Tuning a minibinder against a Paracoccaceae protein

The starting design is an 89-residue minibinder, modelled against a peptidoglycan binding-like domain-containing protein from Paracoccaceae. It lays its strands against a stretch of the target's strands and reaches along the neighboring helices with a long loop.

The target sequence, which may be one domain of the protein, is: MLWLRWVLVLCLACPAYAADSNGQFAIKGAGLQTCSALLHSWDNKTNDLALYAGWIDGYLTGMNQHFDDTFDAAPWQTPQTLLGLSRELCRNRDGNEKFMNVFNDLMRDLLPLRLTTKSNATGLSNGSSALVLYTETIAQIEQRLTSLGYNPGKVDGVYDEQSRKALEGFQSAREIEITGIPDQQTLFALFTSPQ

The starting binder is: MKVFPVDAEPRIMSKEELLEELRELLPEVYPDDPELAEEILKRVEKAADYVDVLENDKYIIIHGRIVESDDEIDSPFDNSLNIFVDKEQ

Folding the sequences together gives this model.
Amino acid sequence: MLWLRWVLVLCLACPAYAADSNGQFAIKGAGLQTCSALLHSWDNKTNDLALYAGWIDGYLTGMNQHFDDTFDAAPWQTPQTLLGLSRELCRNRDGNEKFMNVFNDLMRDLLPLRLTTKSNATGLSNGSSALVLYTETIAQIEQRLTSLGYNPGKVDGVYDEQSRKALEGFQSAREIEITGIPDQQTLFALFTSPQ
Amino acid sequence: MKVFPVDAEPRIMSKEELLEELRELLPEVYPDDPELAEEILKRVEKAADYVDVLENDKYIIIHGRIVESDDEIDSPFDNSLNIFVDKEQ
Repeated sequence: MLWLRWVLVLCLACPAYAADSNGQFAIKGAGLQTCSALLHSWDNKTNDLALYAGWIDGYLTGMNQHFDDTFDAAPWQTPQTLLGLSRELCRNRDGNEKFMNVFNDLMRDLLPLRLTTKSNATGLSNGSSALVLYTETIAQIEQRLTSLGYNPGKVDGVYDEQSRKALEGFQSAREIEITGIPDQQTLFALFTSPQ
Repeated sequence: MKVFPVDAEPRIMSKEELLEELRELLPEVYPDDPELAEEILKRVEKAADYVDVLENDKYIIIHGRIVESDDEIDSPFDNSLNIFVDKEQ
């Protein structure tokens, strides 16, 4: 069956990646830094950490533009938190491993948390501090709190007083600082912990 | 908790450019609280090299990381710089 052999060849060629014909691609900027370099920069508070953060934003923008069903690959994860998590992964990696490889592994693990469709955003402030969240992220916070047995009220993407008190209950149960604010530590506990 | 619409743009600016703008802005926003204005400036000065700024005519939001202690070095989640300035207060 000669045409079946051509179909198999085309199928093997169909999943060809965006890299060159040999599966190779150039890594740019901070992506070429090693785990040893990132650990040094982080632990010594060097100015080049901004280059890592800018690289992360560029990489995420590329993911958002080119991955199927992806509006925002990191809808609530900040570049600073993603960099800090990459540094933690680097502590358990070969010092010569490239930052891009570590970051790519991290984003593969986090990809299920992506926002698949456009959402409006809203600002939340306690007077002296603020954060910006998608309304869909707020709805997901409310849904997750409800499923864990807290009562945030309606799952409607509106972060009200009932939502705040439910989050405080979650923070208390997880021994996280009780702020009522969906900060990075709280959101990671809420969405990445099994219970 | 105050809910507000997000119609600000991210700003790309150096930390020194941000400090210059805050030195002009903060006395206007906090004319009766110069100690708060000074505290905000000191915290921004201490920030690590990456600071996120969202700004429009009504507010400025500043997010970043202050890395002055060993505890802050070990945490990936430390958003120890989180400042909201309501220009219309």

The binder's Lys2 and Phe4 pair backbone to backbone with the target's Ser125 and Gly123, while its Val6 and Phe84 rest nearby. In the binder's long loop, Val67 meets the target's Lys45, Asp74 pairs with Arg87, and Pro76 and Phe77 lie against helices.

Every structure here is generated by a model, and every effect on binding is predicted from those structures rather than measured. Each round makes one mutation in the binder and compares it with the parent sequence, the best design up to that point.

We begin with F77Q, and predicted binding is weaker. The Phe77 ring lies against the target's Thr81, Leu85, Gln184, Gln185 and Phe188, whereas glutamine reaches only Gln184 and Gln185. A polar amide is probably a poor cover for the greasy part of this patch.

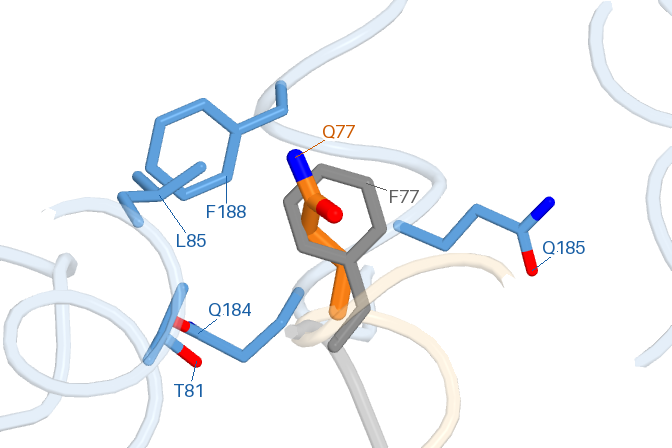
F77Q beside the target's Thr81, Leu85, Gln184, Gln185 and Phe188, with the old side chain in gray, the new one in orange and target residues in blue. Each close-up shows one of several predicted models, with close polar atoms joined by dashes; the text goes by what most predictions agree on, which may be fewer bonds.

With F77M, computed binding goes down sharply. Methionine is hydrophobic and keeps the ring's partners except Leu85, and elsewhere the binder gains contacts with the target's Leu49 and Gln80. Both substitutions suggest that a broad, rigid ring suits the site better than a flexible chain, though the contacts don't explain why methionine fares worse than glutamine.

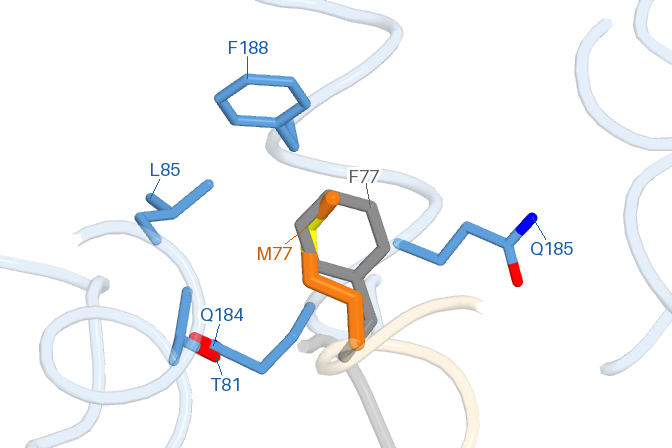
F77M among the target's Thr81, Leu85, Gln184, Gln185 and Phe188.

Round three moves to the first strand with F4R, and predicted affinity is much lower. Arginine preserves the backbone hydrogen bond to the target's Gly123 but loses the ring's packing on Gly123 and Leu124. Glycine has no side chain, so it leaves an open surface that a flat ring can cover, probably better than a long, charged chain can. New contacts elsewhere, including a salt bridge from the binder's Arg65 to the target's Asp57, don't make up the difference.

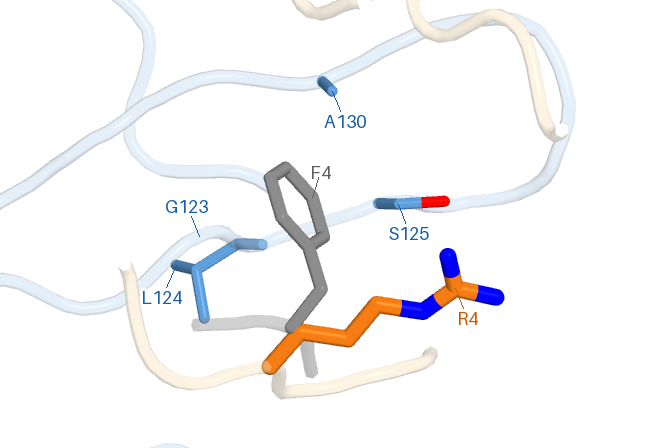
F4R with the target's Gly123, Leu124, Ser125 and Ala130.

F4N makes predicted binding far weaker. The model cannot place this variant on the target with confidence, so there are no new contacts to read. Asparagine is short and polar, and presumably cannot replace the ring over the target's Gly123 and Leu124.

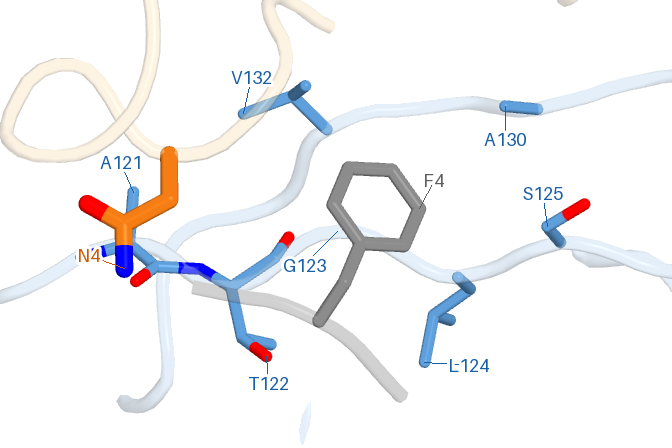
F4N laid onto the parent's pose, near the target's Gly123, Leu124 and Ser125.

Next is F84Q, for which predicted affinity is lower. The binder's Phe84 rests on the target's Ser125, Ser129 and Ala130 and shares a backbone hydrogen bond with Ser128. Glutamine hydrogen bonds to Ser125 and still touches Ala130, but lets go of Ser128 and Ser129. The binder's His63 also loses its bond to the Ala130 backbone, and its Asp74 comes close to the target's like-charged Asp43. Even among serines, a covering ring seems to be worth more than an added polar bond.

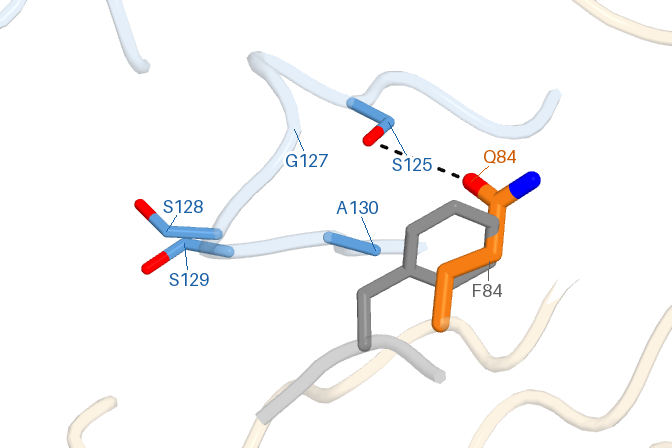
F84Q next to the target's Ser125, Ser128, Ser129 and Ala130.

Computed binding goes down with V6Y. Valine fits against the target's Ala121, Thr122 and Val132, and the much larger tyrosine keeps Ala121 and Val132 but loses Thr122. Some new contacts appear along the binder's long loop, but the likely lesson is that this spot favors a compact side chain.

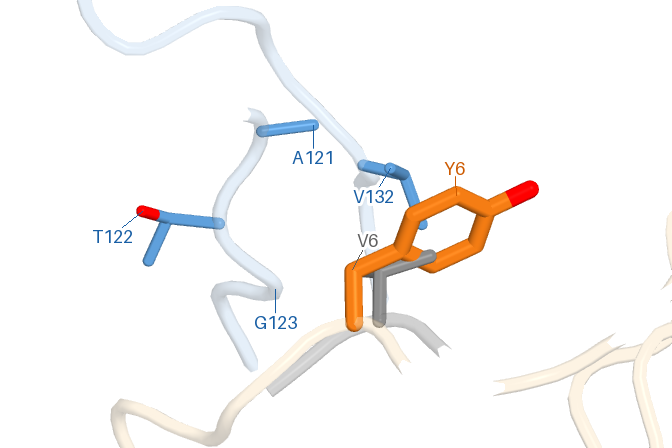
V6Y with the target's Ala121, Thr122, Gly123 and Val132.

Round seven tries F4S, and predicted affinity is far lower. As with asparagine, no reliable bound structure emerges. Serine could in principle make the same backbone bond to the target's Gly123, so the result suggests that the strand pairing needs help from side-chain packing.

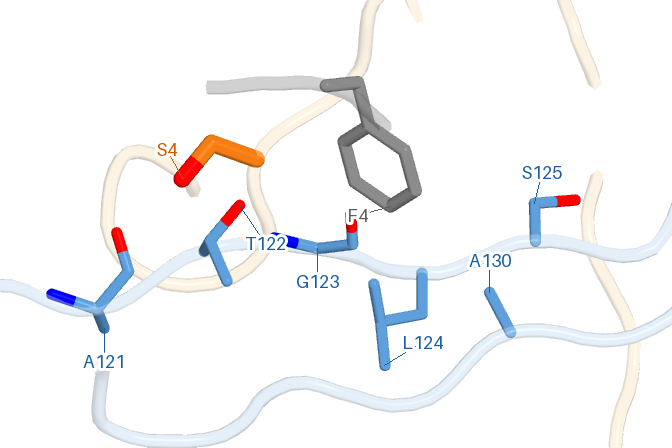
F4S placed on the parent's pose, alongside the target's Gly123, Leu124 and Ser125.

D74N leaves predicted binding about the same. The binder's Asp74 forms a salt bridge with the target's Arg87, while neutral asparagine only grazes Arg87 and Glu88. The bridge apparently adds little, as often happens when water competes for both charges.

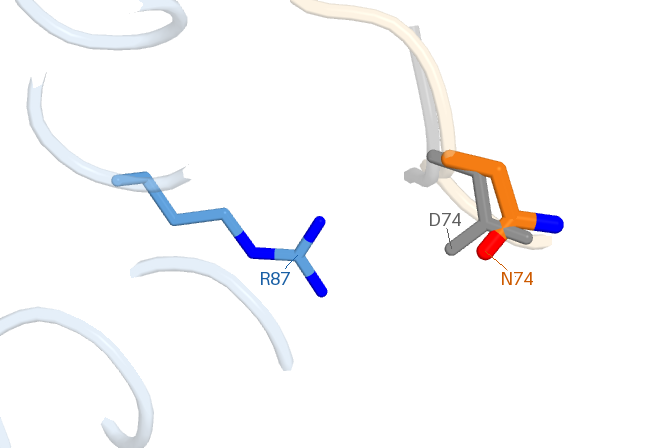
D74N opposite the target's Arg87.

With F4L, predicted binding is weaker. Leucine holds the backbone bond and the packing at the target's Gly123, but trades Leu124 for Ser125. The binder's Met1 and Phe84 pick up contacts, while its Val6 comes away from the target's Val132. Leucine costs less than arginine, asparagine or serine, so hydrophobicity probably helps, but a branched chain seems an incomplete substitute for a flat ring.

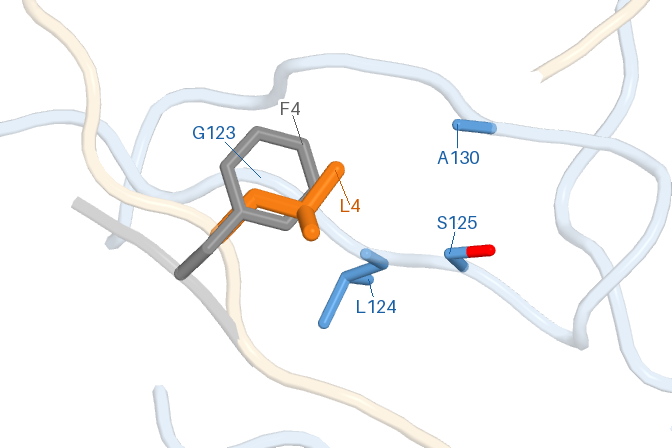
F4L against the target's Gly123, Leu124, Ser125 and Ala130.

V6F sends computed binding down steeply, and the model finds no trustworthy placement for the binder. Together with tyrosine, this suggests that an aromatic ring is too bulky where valine meets the target's Ala121, Thr122 and Val132. Why phenylalanine does worse than tyrosine is unclear.

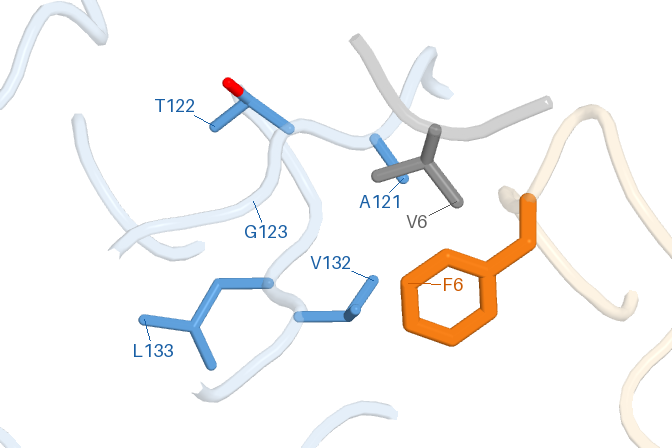
V6F overlaid on the parent's pose, near the target's Ala121, Thr122 and Val132.

For D74A, predicted affinity is essentially unchanged. Alanine gives up the bridge to the target's Arg87 and makes no lasting contact of its own. The binder's Ser69 and Asp71 gain backbone hydrogen bonds to the target's Lys45, while its Pro76 leaves Glu88. The bridge again looks dispensable, and the starting design remains the parent sequence.

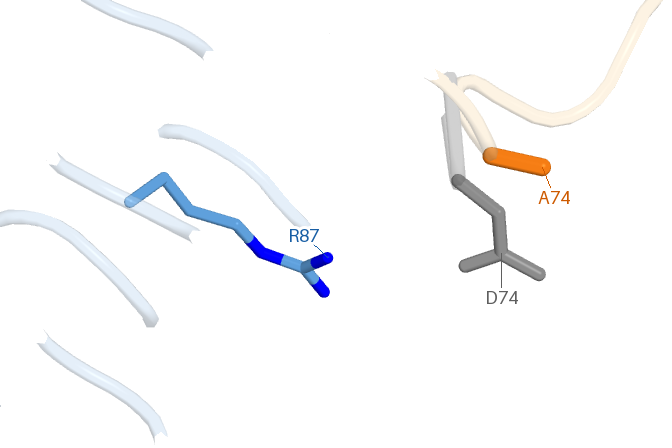
D74A across from the target's Arg87.

Round twelve is V67I, and predicted binding is stronger. Valine packs against the target's Lys45 and bonds to it through the backbone, whereas isoleucine loses both interactions and only brushes Gln80. Its neighbors gain, with the binder's Arg65 forming a salt bridge to the target's Asp57 and Ile66 settling on Leu49. The extra carbon may reseat the loop, although those same contacts appear with F84Q and so cannot be the whole explanation. V67I joins the parent sequence.

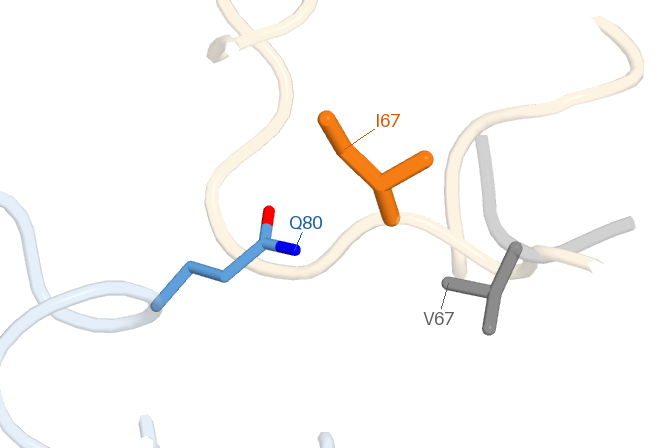
V67I near the target's Gln80, with the old binder laid onto the new pose.

On that background, L54R makes computed binding go up. The binder's Leu54, on its third strand, hardly reaches the target's Val132, but arginine packs against it. No salt bridge appears, so the benefit may come from arginine's long hydrocarbon stem, with the charged tip free to face water. The binder's Ser69 also gains a backbone bond to the target's Lys45, and Asn82 regains its starting contacts with Ser129 and the Ala130 backbone. The parent sequence now carries V67I/L54R.

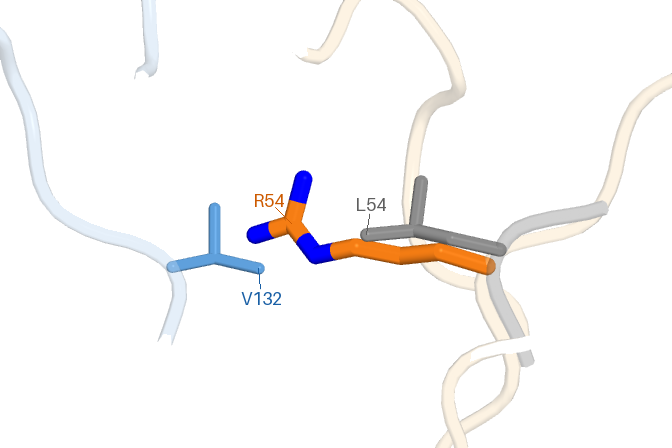
L54R beside the target's Val132.

E72R follows, and predicted affinity is much lower. The binder's Glu72 lightly touches the target's Lys45, and arginine has no persistent partner. Farther away, the binder's Asn82 loses its packing on Ser129 and switches to a purely backbone bond with Ala130. Reversing the charge near a lysine could unsettle the loop, but the contacts don't readily account for so large a drop.

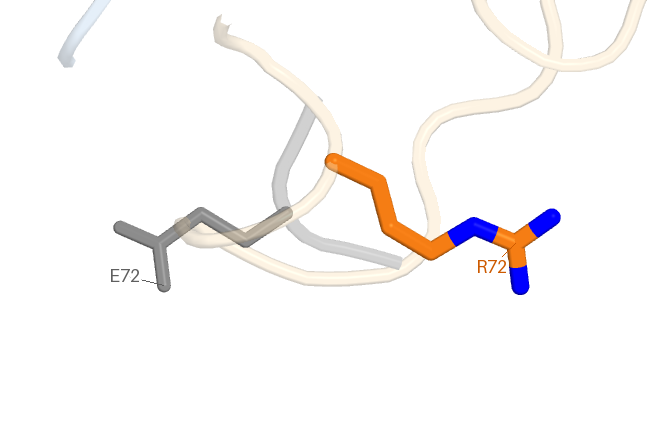
E72R, with no target residue close enough to be drawn.

F4L returns on the updated parent sequence, and predicted binding is far weaker. Here the ring packs only on the target's Gly123. Leucine keeps that packing and the backbone bond, and adds contacts with Thr122 and Ser125. Its neighbors shift, however. The binder's Val3 leaves the target's Leu124, and Val6 moves to Thr122, losing both its packing and its backbone bond at Ala121. The ring may therefore help seat the whole strand.

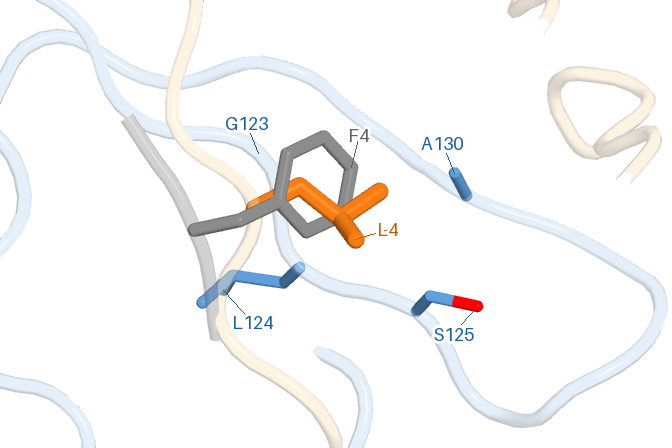
F4L in the V67I/L54R background, with the target's Gly123, Leu124, Ser125 and Ala130.

With N82Q, computed binding barely moves. Asparagine packs on the target's Ser129 and hydrogen bonds to the Ala130 backbone, while the longer glutamine holds Ala130 only backbone to backbone. The binder's Ile40 and Arg43 gain contacts with the target's Ser128, but His63 loses its bond to Ala130 and Ile73 leaves Trp42. The gains and losses seem to cancel, and the mutation is not kept.

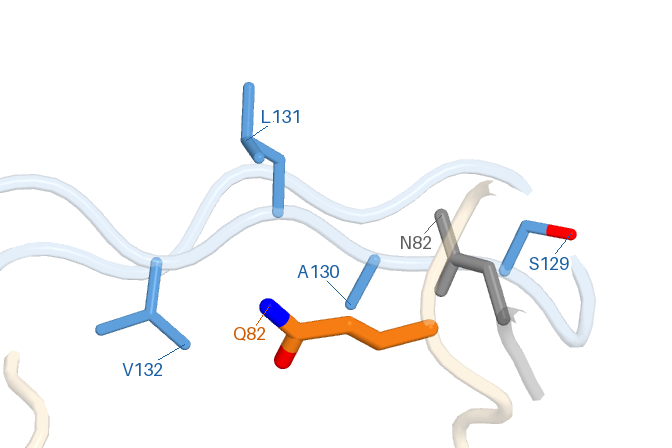
N82Q along the target's Ser129, Ala130, Leu131 and Val132.

The best design overall is V67I/L54R, with much higher predicted affinity than the start and a confidently modelled interface.

Its sequence is: MKVFPVDAEPRIMSKEELLEELRELLPEVYPDDPELAEEILKRVEKAADYVDVRENDKYIIIHGRIIESDDEIDSPFDNSLNIFVDKEQ

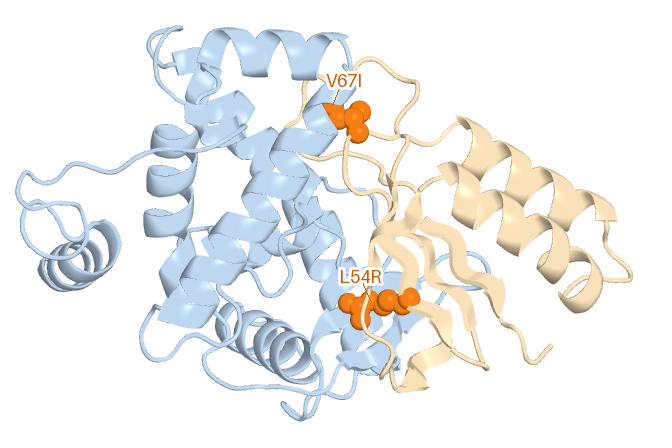
The whole final complex, with the target in pale blue, the binder in pale orange and the side chains that differ from the start as orange spheres.

Along the target's strands, the predictions favor backbone pairing with Ala121, Gly123 and Ser125, supported by well-fitted side chains. The binder does best with phenylalanine at position 4 over Gly123, a compact valine at 6 against Ala121 and Val132, and phenylalanine at 84 over Ser125, Ser129 and Ala130. At 54, the longer arginine is favored over leucine and reaches the target's Val132.

On the helical side, they favor a ring at binder position 77, covering the target's Thr81, Gln184, Gln185 and Phe188, and isoleucine at 67, which in the final model rests on Trp42. That loop also meets the target's Asp57 through Arg65, Leu49 through Ile66, and Lys45 through backbone bonds. Binder position 74 tolerates losing its charge, and 82 accepts either amide. The changes to avoid, by these predictions, are swapping the rings at 4, 77 or 84 for polar or flexible chains, crowding position 6 with an aromatic, and turning Glu72 into arginine.